Designing an antibody fragment against YhcF

Our target was YhcF, a GntR-family DNA-binding transcriptional regulator from Cellulomonas sp. SLBN-39. The site centred on a helix and loop offering an acidic side chain, hydrophobic surface and exposed backbone, next to the target's N-terminal end. Every structure and effect on binding here was computed, so take them as informed guesses rather than measurements.

Target sequence: MPVYEQIRGQVAGLVQIGVLRGGERLPSVRALASDLGVAVNTVARAYQELQAGGYVVTSRRGGTQVVGSPPTHDLGPVREAAAVLARRARDLGVDADSVHAFVAEAIRLEEAADGS

Starting antibody Fv: VH: QVQLVQSGAEVKKPGASVKLSCKASGYTFTDYYIHWVRQAPGQSLEWLGWIEPEDGETQYSQKFQDRVTITRDTSARTSYMELSSLRSGDTAVYFCARYYNNLYYNYLDYWGKGTLVTVSS VL: DIQMTQSPDSLAVSLGERATINCKSSQSLVSWLYGKNVLAWYQQKPGQPPKVLIYWASTRASGVPDRFSASGSGTDFTLTISSLQAADVAVYYCHQHKNRTSTFGQGTKVEIK

Predicted complex (target, then binder):
């Protein structure tokens, strides 16, 4: 998965779960490139893809902002699954870093299985 | 499996240039940045720069930016590092390494074995 | 440029004892997007390239023994080897990649006392 697509997906995800709200400003392309240690053009492409996906808008003077009514998903089922995971992890004494690693690997496996 | 195969040892005189290669295999070359890092004998690791292999954008260490050029050939899955105006202080092992950067991982995961460059007058 | 300073420069520890290495950065390493510290710890043995031990300041890489742990946030970071083994004799580096550049600490040589 190209780096620009990973950035696009992460930002889109933050919008979808409400961490980045409608009207909120994103960092400039150069500021985010510095934040992530990546090429400026990599971030520029990610922002272009976010705009094409209806997540952000770029203005001449205002930079890049989350659109007022961004695409969202019904996340209730995902939140419920996460609550079940957190409870089972606590019951078994699994620390938070291990839980995060399990989720990351599960996502990687789902992406590999989707291979179509 | 992921491999980074580096070119062989070089002996150079002061004032010359050297161009080293790093051939990647076992993964999609354009999905990962390549970093170049050197280590003089008995000394610390010293970062030279990186290249984004799809577009060819680079970033260099401020110390080396006037003398280092990093390139790639995507069809050959190879990154190159050229260091000009060599001096005895440039004697070092030069590594290439793949940067694994996403939401879940953030480190140099695979390293070449290094190429020794000796600068002697 | 972000400066990375390790302490101590060298460390002699008896087998089975705890080794502690500190790293300070001149700027915060917290990423806005990731919400994590862009700091890694590498182990390097003679004649070998470095090998990652820890990333995101505290996350152990795959295959790294549990005796390696790390903590810290912002500008102050610590690597701990809870019970030193002979295989742990190496030089240890902290590394940042927060800005579009990278910086390694000067390294800490760990030896058996």
């Amino acid at each position: 998965m190209p780096v620009y697509e990973q950035i696009r997906g992460q930002v889109a995800g933050l919008v979808q779960i409400g961490v980045l709200r409608g009207g909120e400003r994103l960092p400039s392309v150069r500021a985010l490139a510095s934040d992530l240690g990546v090429a400026v053009n990599t971030v520029a492409r990610a922002y272009q893809e976010l705009q094409a996906g209806g997540y952000v808008v770029t203005s001449r003077r205002g930079g890049t902002q989350v659109v007022g009514s961004p695409p969202t998903h019904d996340l209730g089922p995902v939140r419920e699954a996460a609550a079940v995971l957190a409870r089972r992890a606590r019951d078994l004494g699994v620390d938070a870093d291990s839980v995060h690693a399990f989720v990351a690997e599960a996502i990687r496996l789902e992406e590999a299985a989707d291979g179509s | 499996q992921v491999q980074l195969v580096q070119s062989g040892a070089e002996v150079k005189k002061p004032g010359a240039s050297v161009k080293l290669s790093c051939k990647a295999s076992g993964y999609t070359f354009t999905d990962y940045y390549i970093h170049w890092v050197r280590q003089a004998p008995g000394q610390s690791l010293e970062w030279l720069g990186w290249i984004e292999p799809e577009d060819g954008e680079t970033q260099y260490s401020q110390k080396f930016q006037d003398r280092v050029t990093i390139t790639r050939d995507t069809s050959a899955r190879t990154s190159y590092m050229e260091l000009s105006s060599l001096r005895s202080g440039d004697t070092a092992v030069y590594f290439c390494a793949r940067y694994y950067n996403n939401l879940y991982y953030n480190y140099l995961d695979y390293w070449g074995k290094g190429t020794l460059v000796t600068v002697s007058s | 440029d972000i400066q990375m300073t390790q302490s101590p420069d060298s460390l002699a520890v008896s087998l089975g004892e705890r080794a502690t290495i500190n790293c300070k950065s001149s700027q915060s390493l917290v990423s806005w997007l990731y919400g994590k510290n862009v700091l890694a710890w590498y182990q390097q043995k003679p004649g070998q390239p470095p090998k990652v031990l820890i990333y995101w300041a505290s996350t152990r890489a795959s295959g790294v023994p549990d005796r390696f742990s790390a903590s810290g946030s912002g500008t102050d970071f610590t690597l701990t080897i809870s019970s030193l083994q002979a295989a742990d004799v190496a030089v240890y580096y902290c590394h940042q990649h927060k800005n579009r550049t990278s910086t390694f600490g000067q390294g800490t040589k760990v030896e058996i006392k």

Numbering runs sequentially along each chain. Antibody residues carry VH or VL, and the others belong to the target. At each step we compared a variant with the reference, the best design up to then.

Step 1. With phenylalanine in place of VH Tyr105 and serine in place of VL Tyr34, binding was predicted to be on par with the reference, the starting design. VH Tyr105 had grazed Glu105 and Arg108, whereas phenylalanine rested against Ala104 and Arg108. Serine gave up the tyrosine's contact with Leu36. Gain and loss may have cancelled, and neither mutation was kept.

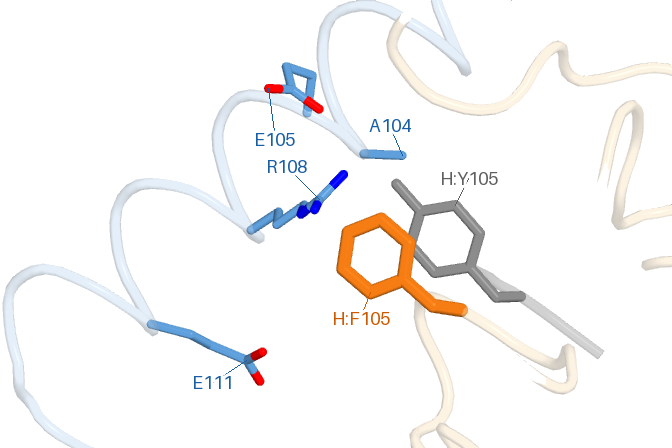
Phenylalanine in place of VH Tyr105 near Ala104, Glu105 and Arg108, with the old side chain gray, the new one orange and target residues blue. These views use one predicted model apiece and draw its polar contacts as dashes; a bond that most other predictions lack is treated as absent in the text.

Step 2. For the variant with lysine in place of VL Leu33, the modelled interface bound better. Leucine had lain against Gln10, Val11 and Leu36, its backbone bonded to Asp35, while lysine only brushed Val19, Leu20 and Glu24. The pose shifted, however. CDR-H2 lost several contacts, but VH Asn101 gained a hydrogen bond to the Gly37 backbone and VH Asn102 one to Gln10. The benefit probably came from that repositioning, and this became the reference.

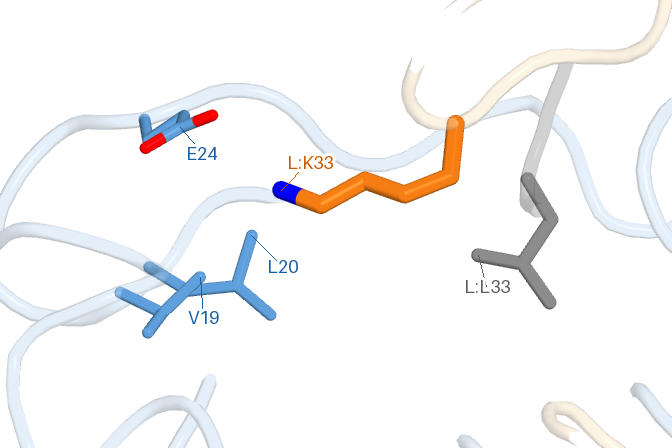
Lysine in place of VL Leu33 near Val19, Leu20 and Glu24, with the old binder laid onto the new pose.

Step 3. Given phenylalanine in place of VL Tyr34 and alanine in place of VL Val38, the model expected improved binding. Phenylalanine settled against Val19, which tyrosine had hardly reached, plausibly because a ring without a hydroxyl suited this nonpolar neighbour. Alanine drew back from Asp35, and VL His97 traded packing on Leu36 for a hydrogen bond to the Asp35 backbone. We could not divide the credit, and both mutations went forward.

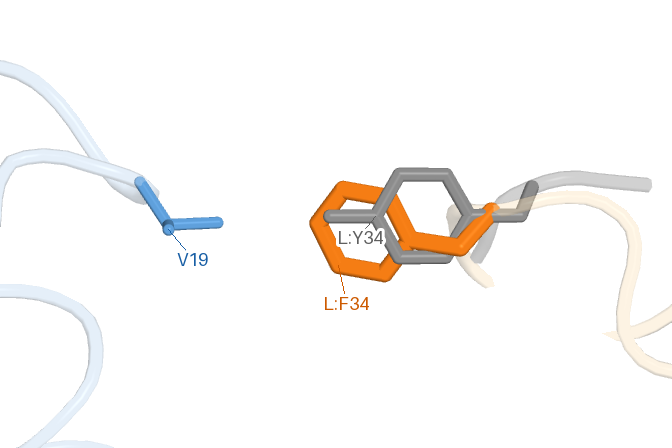
Phenylalanine in place of VL Tyr34 beside Val19.

Step 4. Predicted affinity with arginine in place of VH Tyr104 stood level with the reference. The ring had leaned on Gln10, and arginine merely skimmed Gln10 and Glu111 without forming a salt bridge. New contact between VH Asn101 and Val38 may have compensated. Tyrosine stayed.

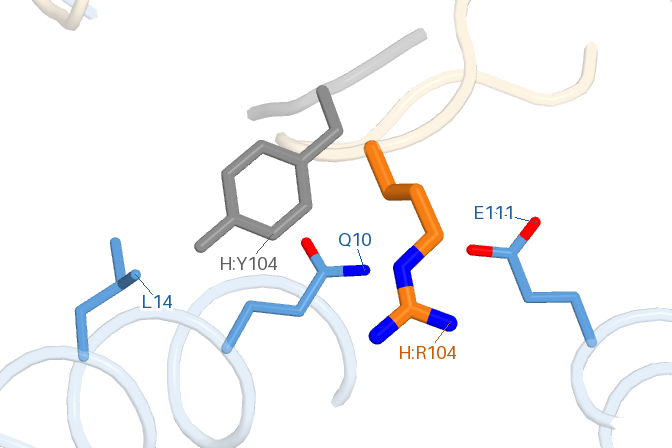
Arginine in place of VH Tyr104 with Gln10, Leu14 and Glu111.

Step 5. Phenylalanine in place of VH Tyr33, with histidine in place of VL Asn99, gave a binder predicted to be looser. Histidine preserved the hydrogen bonds to Ser34. Phenylalanine still covered Val3 and Val38 but, lacking a hydroxyl, lost the bonds to Thr42 and the Ala39 backbone. That made the hydroxyl the likelier explanation, though it was not tested alone. Both were dropped.

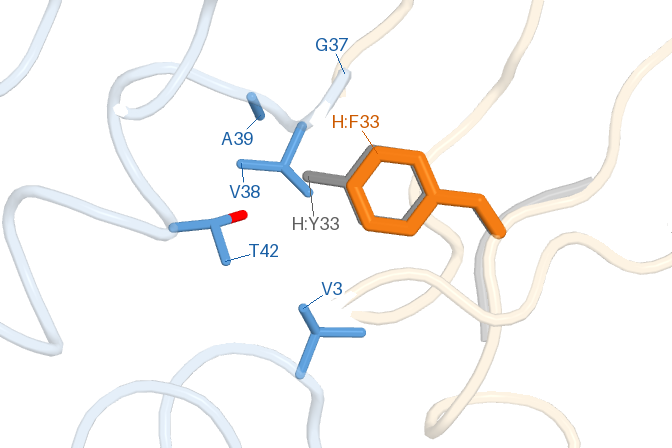
Phenylalanine in place of VH Tyr33 among Val3, Val38, Ala39 and Thr42, with the old binder laid onto the new pose.

Step 6. With threonine in place of VH Tyr104 and leucine in place of VL Lys98, the computed interface bound worse. Threonine swapped packing on Gln10 for a hydrogen bond, while leucine could not maintain lysine's salt bridge to Asp35. Since VH position 104 had already tolerated losing its ring, the missing charge was the stronger suspect. The reference stood.

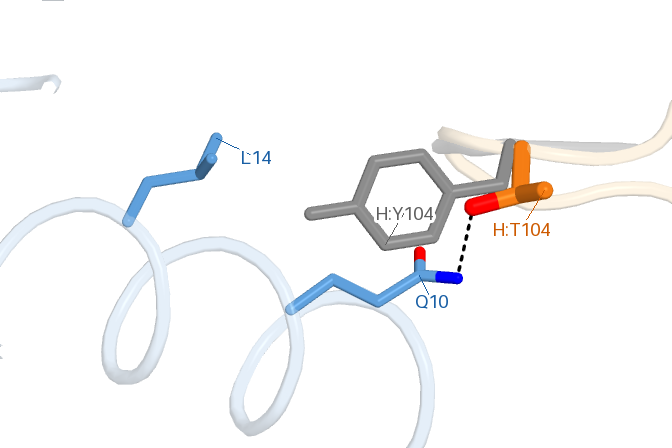
Threonine in place of VH Tyr104 with Gln10 and Leu14.

Step 7. Given serine in place of VL Asn99 and tyrosine in place of VL Arg100, expected binding was essentially unaltered. Serine lost asparagine's hydrogen bonds to Ser34. Arginine had lain across Ala33, Val38 and Val40, and tyrosine covered Ala33, Ser34 and Val40 while bonding to the Arg30 backbone. Either long side chain apparently served on this patch, and we kept neither mutation.

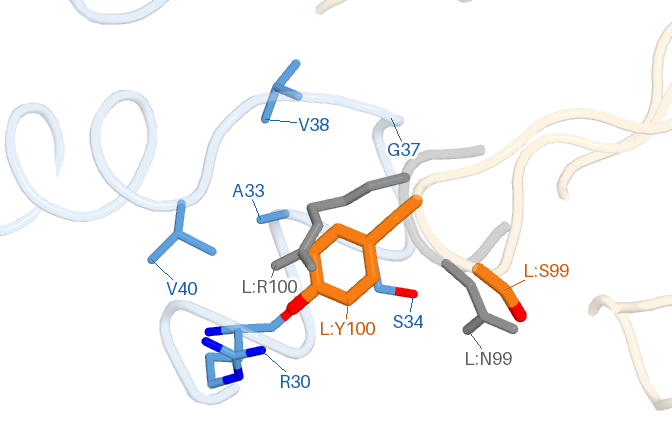
Tyrosine in place of VL Arg100 and serine in place of VL Asn99, near Arg30, Ala33, Ser34 and Val40.

Step 8. After leucine in place of VH Asn106 and arginine in place of VL Ser62, predicted affinity fell below the reference. Asparagine had hydrogen-bonded to the Leu36 backbone, whereas leucine could only press against that residue. VL His97 also lost its bond to Asp35. Neither side chain at VL position 62 made lasting contact, so the unpartnered backbone seemed the likelier cost. The pair was discarded.

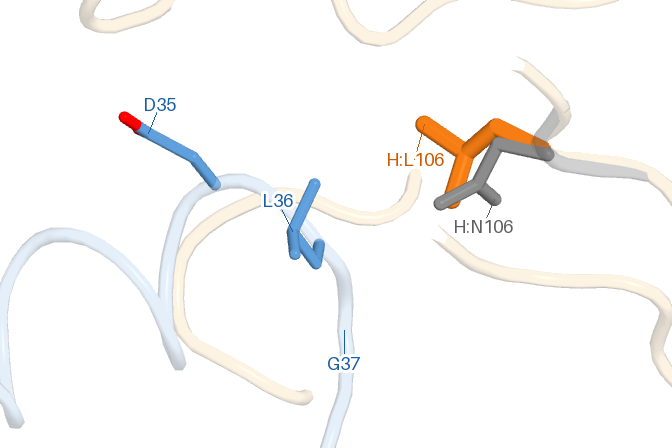
Leucine in place of VH Asn106 beside Asp35, Leu36 and Gly37.

Step 9. Leucine in place of VL Lys33, with leucine in place of VL Ala61, made a binder predicted to be tighter. Neither old residue had a stable contact by then. VL Leu33 lightly touched Leu36, VL Leu61 just reached Ala101, and VL His97 regained its packing on Leu36. Extra nonpolar contact may have helped, though such faint touches explained little. Both went forward, so the lysine from step 2 was not needed in this setting.

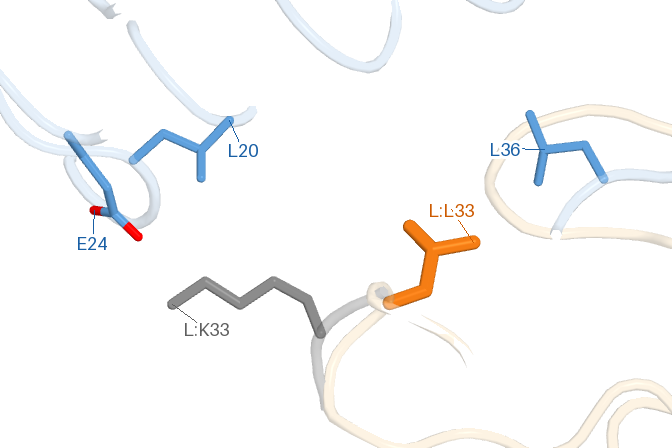
Leucine in place of VL Lys33 with Leu20, Glu24 and Leu36.

Step 10. For leucine in place of VH Tyr32 and arginine in place of VH Tyr104, the modelled interface bound no differently. Leucine brushed Val3 and Gln6, where tyrosine had made no steady contact, and arginine again weakened the contact with Gln10. Gains elsewhere, including a backbone bond between VH Asp31 and Val3, brought no net benefit. The reference was unchanged.

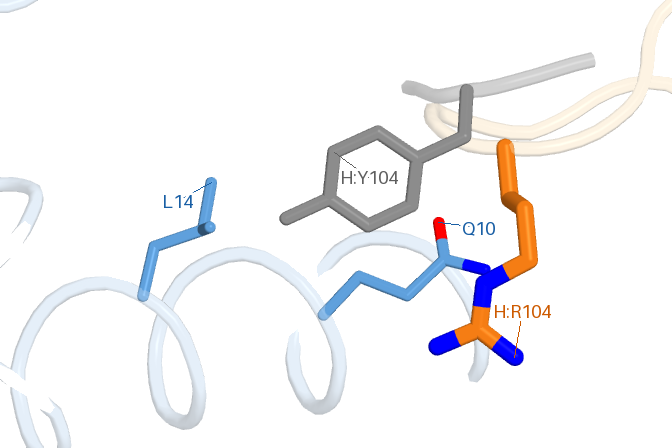
Arginine in place of VH Tyr104 near Gln10 and Leu14.

Step 11. Given valine in place of VH Trp50 and asparagine in place of VL His97, the model expected greatly diminished binding. Tryptophan had covered Val38 and Ala39, which valine did not reach. Histidine had bonded to the Asp35 backbone and rested on Leu36, while asparagine only skirted this stretch. VH Asn106 also lost its bond to Leu36, and VL Phe34 its contact with Val19. Shrinking both side chains probably left the central loop poorly held, and neither mutation survived.

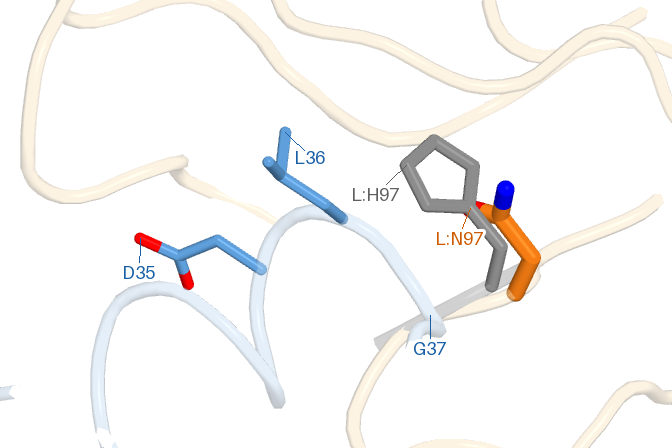
Asparagine in place of VL His97 beside Asp35, Leu36 and Gly37.

Step 12. With leucine alone in place of VH Tyr32, predicted affinity stayed level with the reference. The light touches on Val3 and Gln6 returned, as did the backbone bond from VH Asp31. This position appeared to be peripheral, and tyrosine remained.

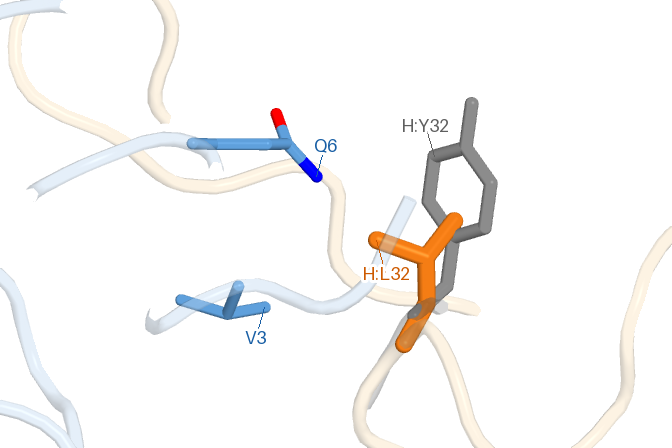
Leucine in place of VH Tyr32 near Val3 and Gln6.

Step 13. Glutamate in place of VH Asn101, with aspartate in place of VL Leu61, gave a binder predicted to be far looser. No reliable pose emerged, so we could read only the old contacts. Asparagine had bonded to the backbone of Leu36 and Gly37, and leucine had grazed Ala101. A charged glutamate cannot donate hydrogen bonds as that amide can, and aspartate would suit a nonpolar neighbour poorly. Either could have been responsible, and both were dropped.

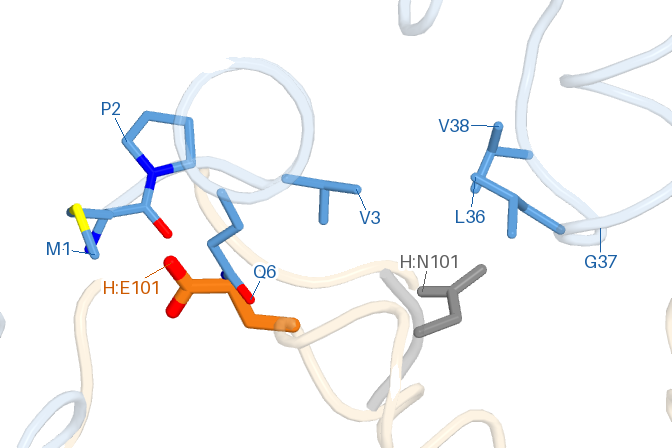
Glutamate in place of VH Asn101 near Leu36, Gly37 and Val38, with the variant laid onto the earlier design's pose.

Step 14. For glycine in place of VL Asn99, the computed interface bound about as well as before. The hydrogen bonds to Ser34 disappeared, along with the packing of VL Arg100 on Ala33, Val38 and Val40. The contacts did not explain this tolerance, though it echoed step 7. Asparagine stayed.

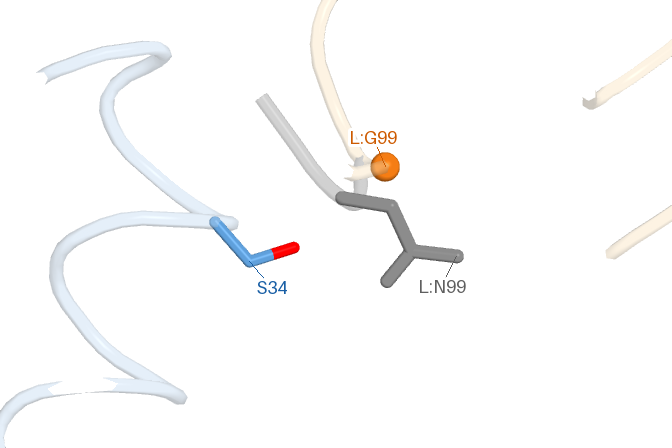
Glycine in place of VL Asn99 beside Ser34.

The best design was therefore that of step 9, with phenylalanine in place of VL Tyr34, alanine in place of VL Val38 and leucine in place of VL Ala61. It was predicted to bind far better than the start, with moderate confidence in its interface.

Final sequence: VH: QVQLVQSGAEVKKPGASVKLSCKASGYTFTDYYIHWVRQAPGQSLEWLGWIEPEDGETQYSQKFQDRVTITRDTSARTSYMELSSLRSGDTAVYFCARYYNNLYYNYLDYWGKGTLVTVSS VL: DIQMTQSPDSLAVSLGERATINCKSSQSLVSWLFGKNALAWYQQKPGQPPKVLIYWASTRLSGVPDRFSASGSGTDFTLTISSLQAADVAVYYCHQHKNRTSTFGQGTKVEIK

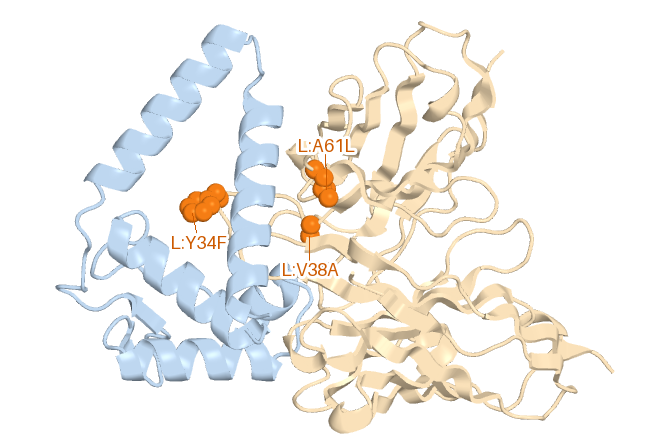
The whole final complex, with the target pale blue, the binder pale orange and side chains that differ from the start as orange spheres.

What did this target want? The predictions favored a firm hold on the stretch from Asp35 to Ala39, although the evidence came largely from paired mutations. That meant neutral amides at VH Asn101 and VH Asn106 and an imidazole at VL His97 for the exposed backbone, and a positive charge at VL Lys98 for Asp35. It also meant a large ring at VH Trp50 over Val38 and Ala39, and a hydroxyl-bearing ring at VH Tyr33 to reach Thr42. Nonpolar side chains at VL positions 34 and 61 accompanied predicted gains, while VH positions 32 and 104 and VL positions 99 and 100 tolerated change. The predictions argued against shrinking the central rings, removing the partners of the target's backbone or of Asp35, and introducing acids at VH position 101 and VL position 61 together.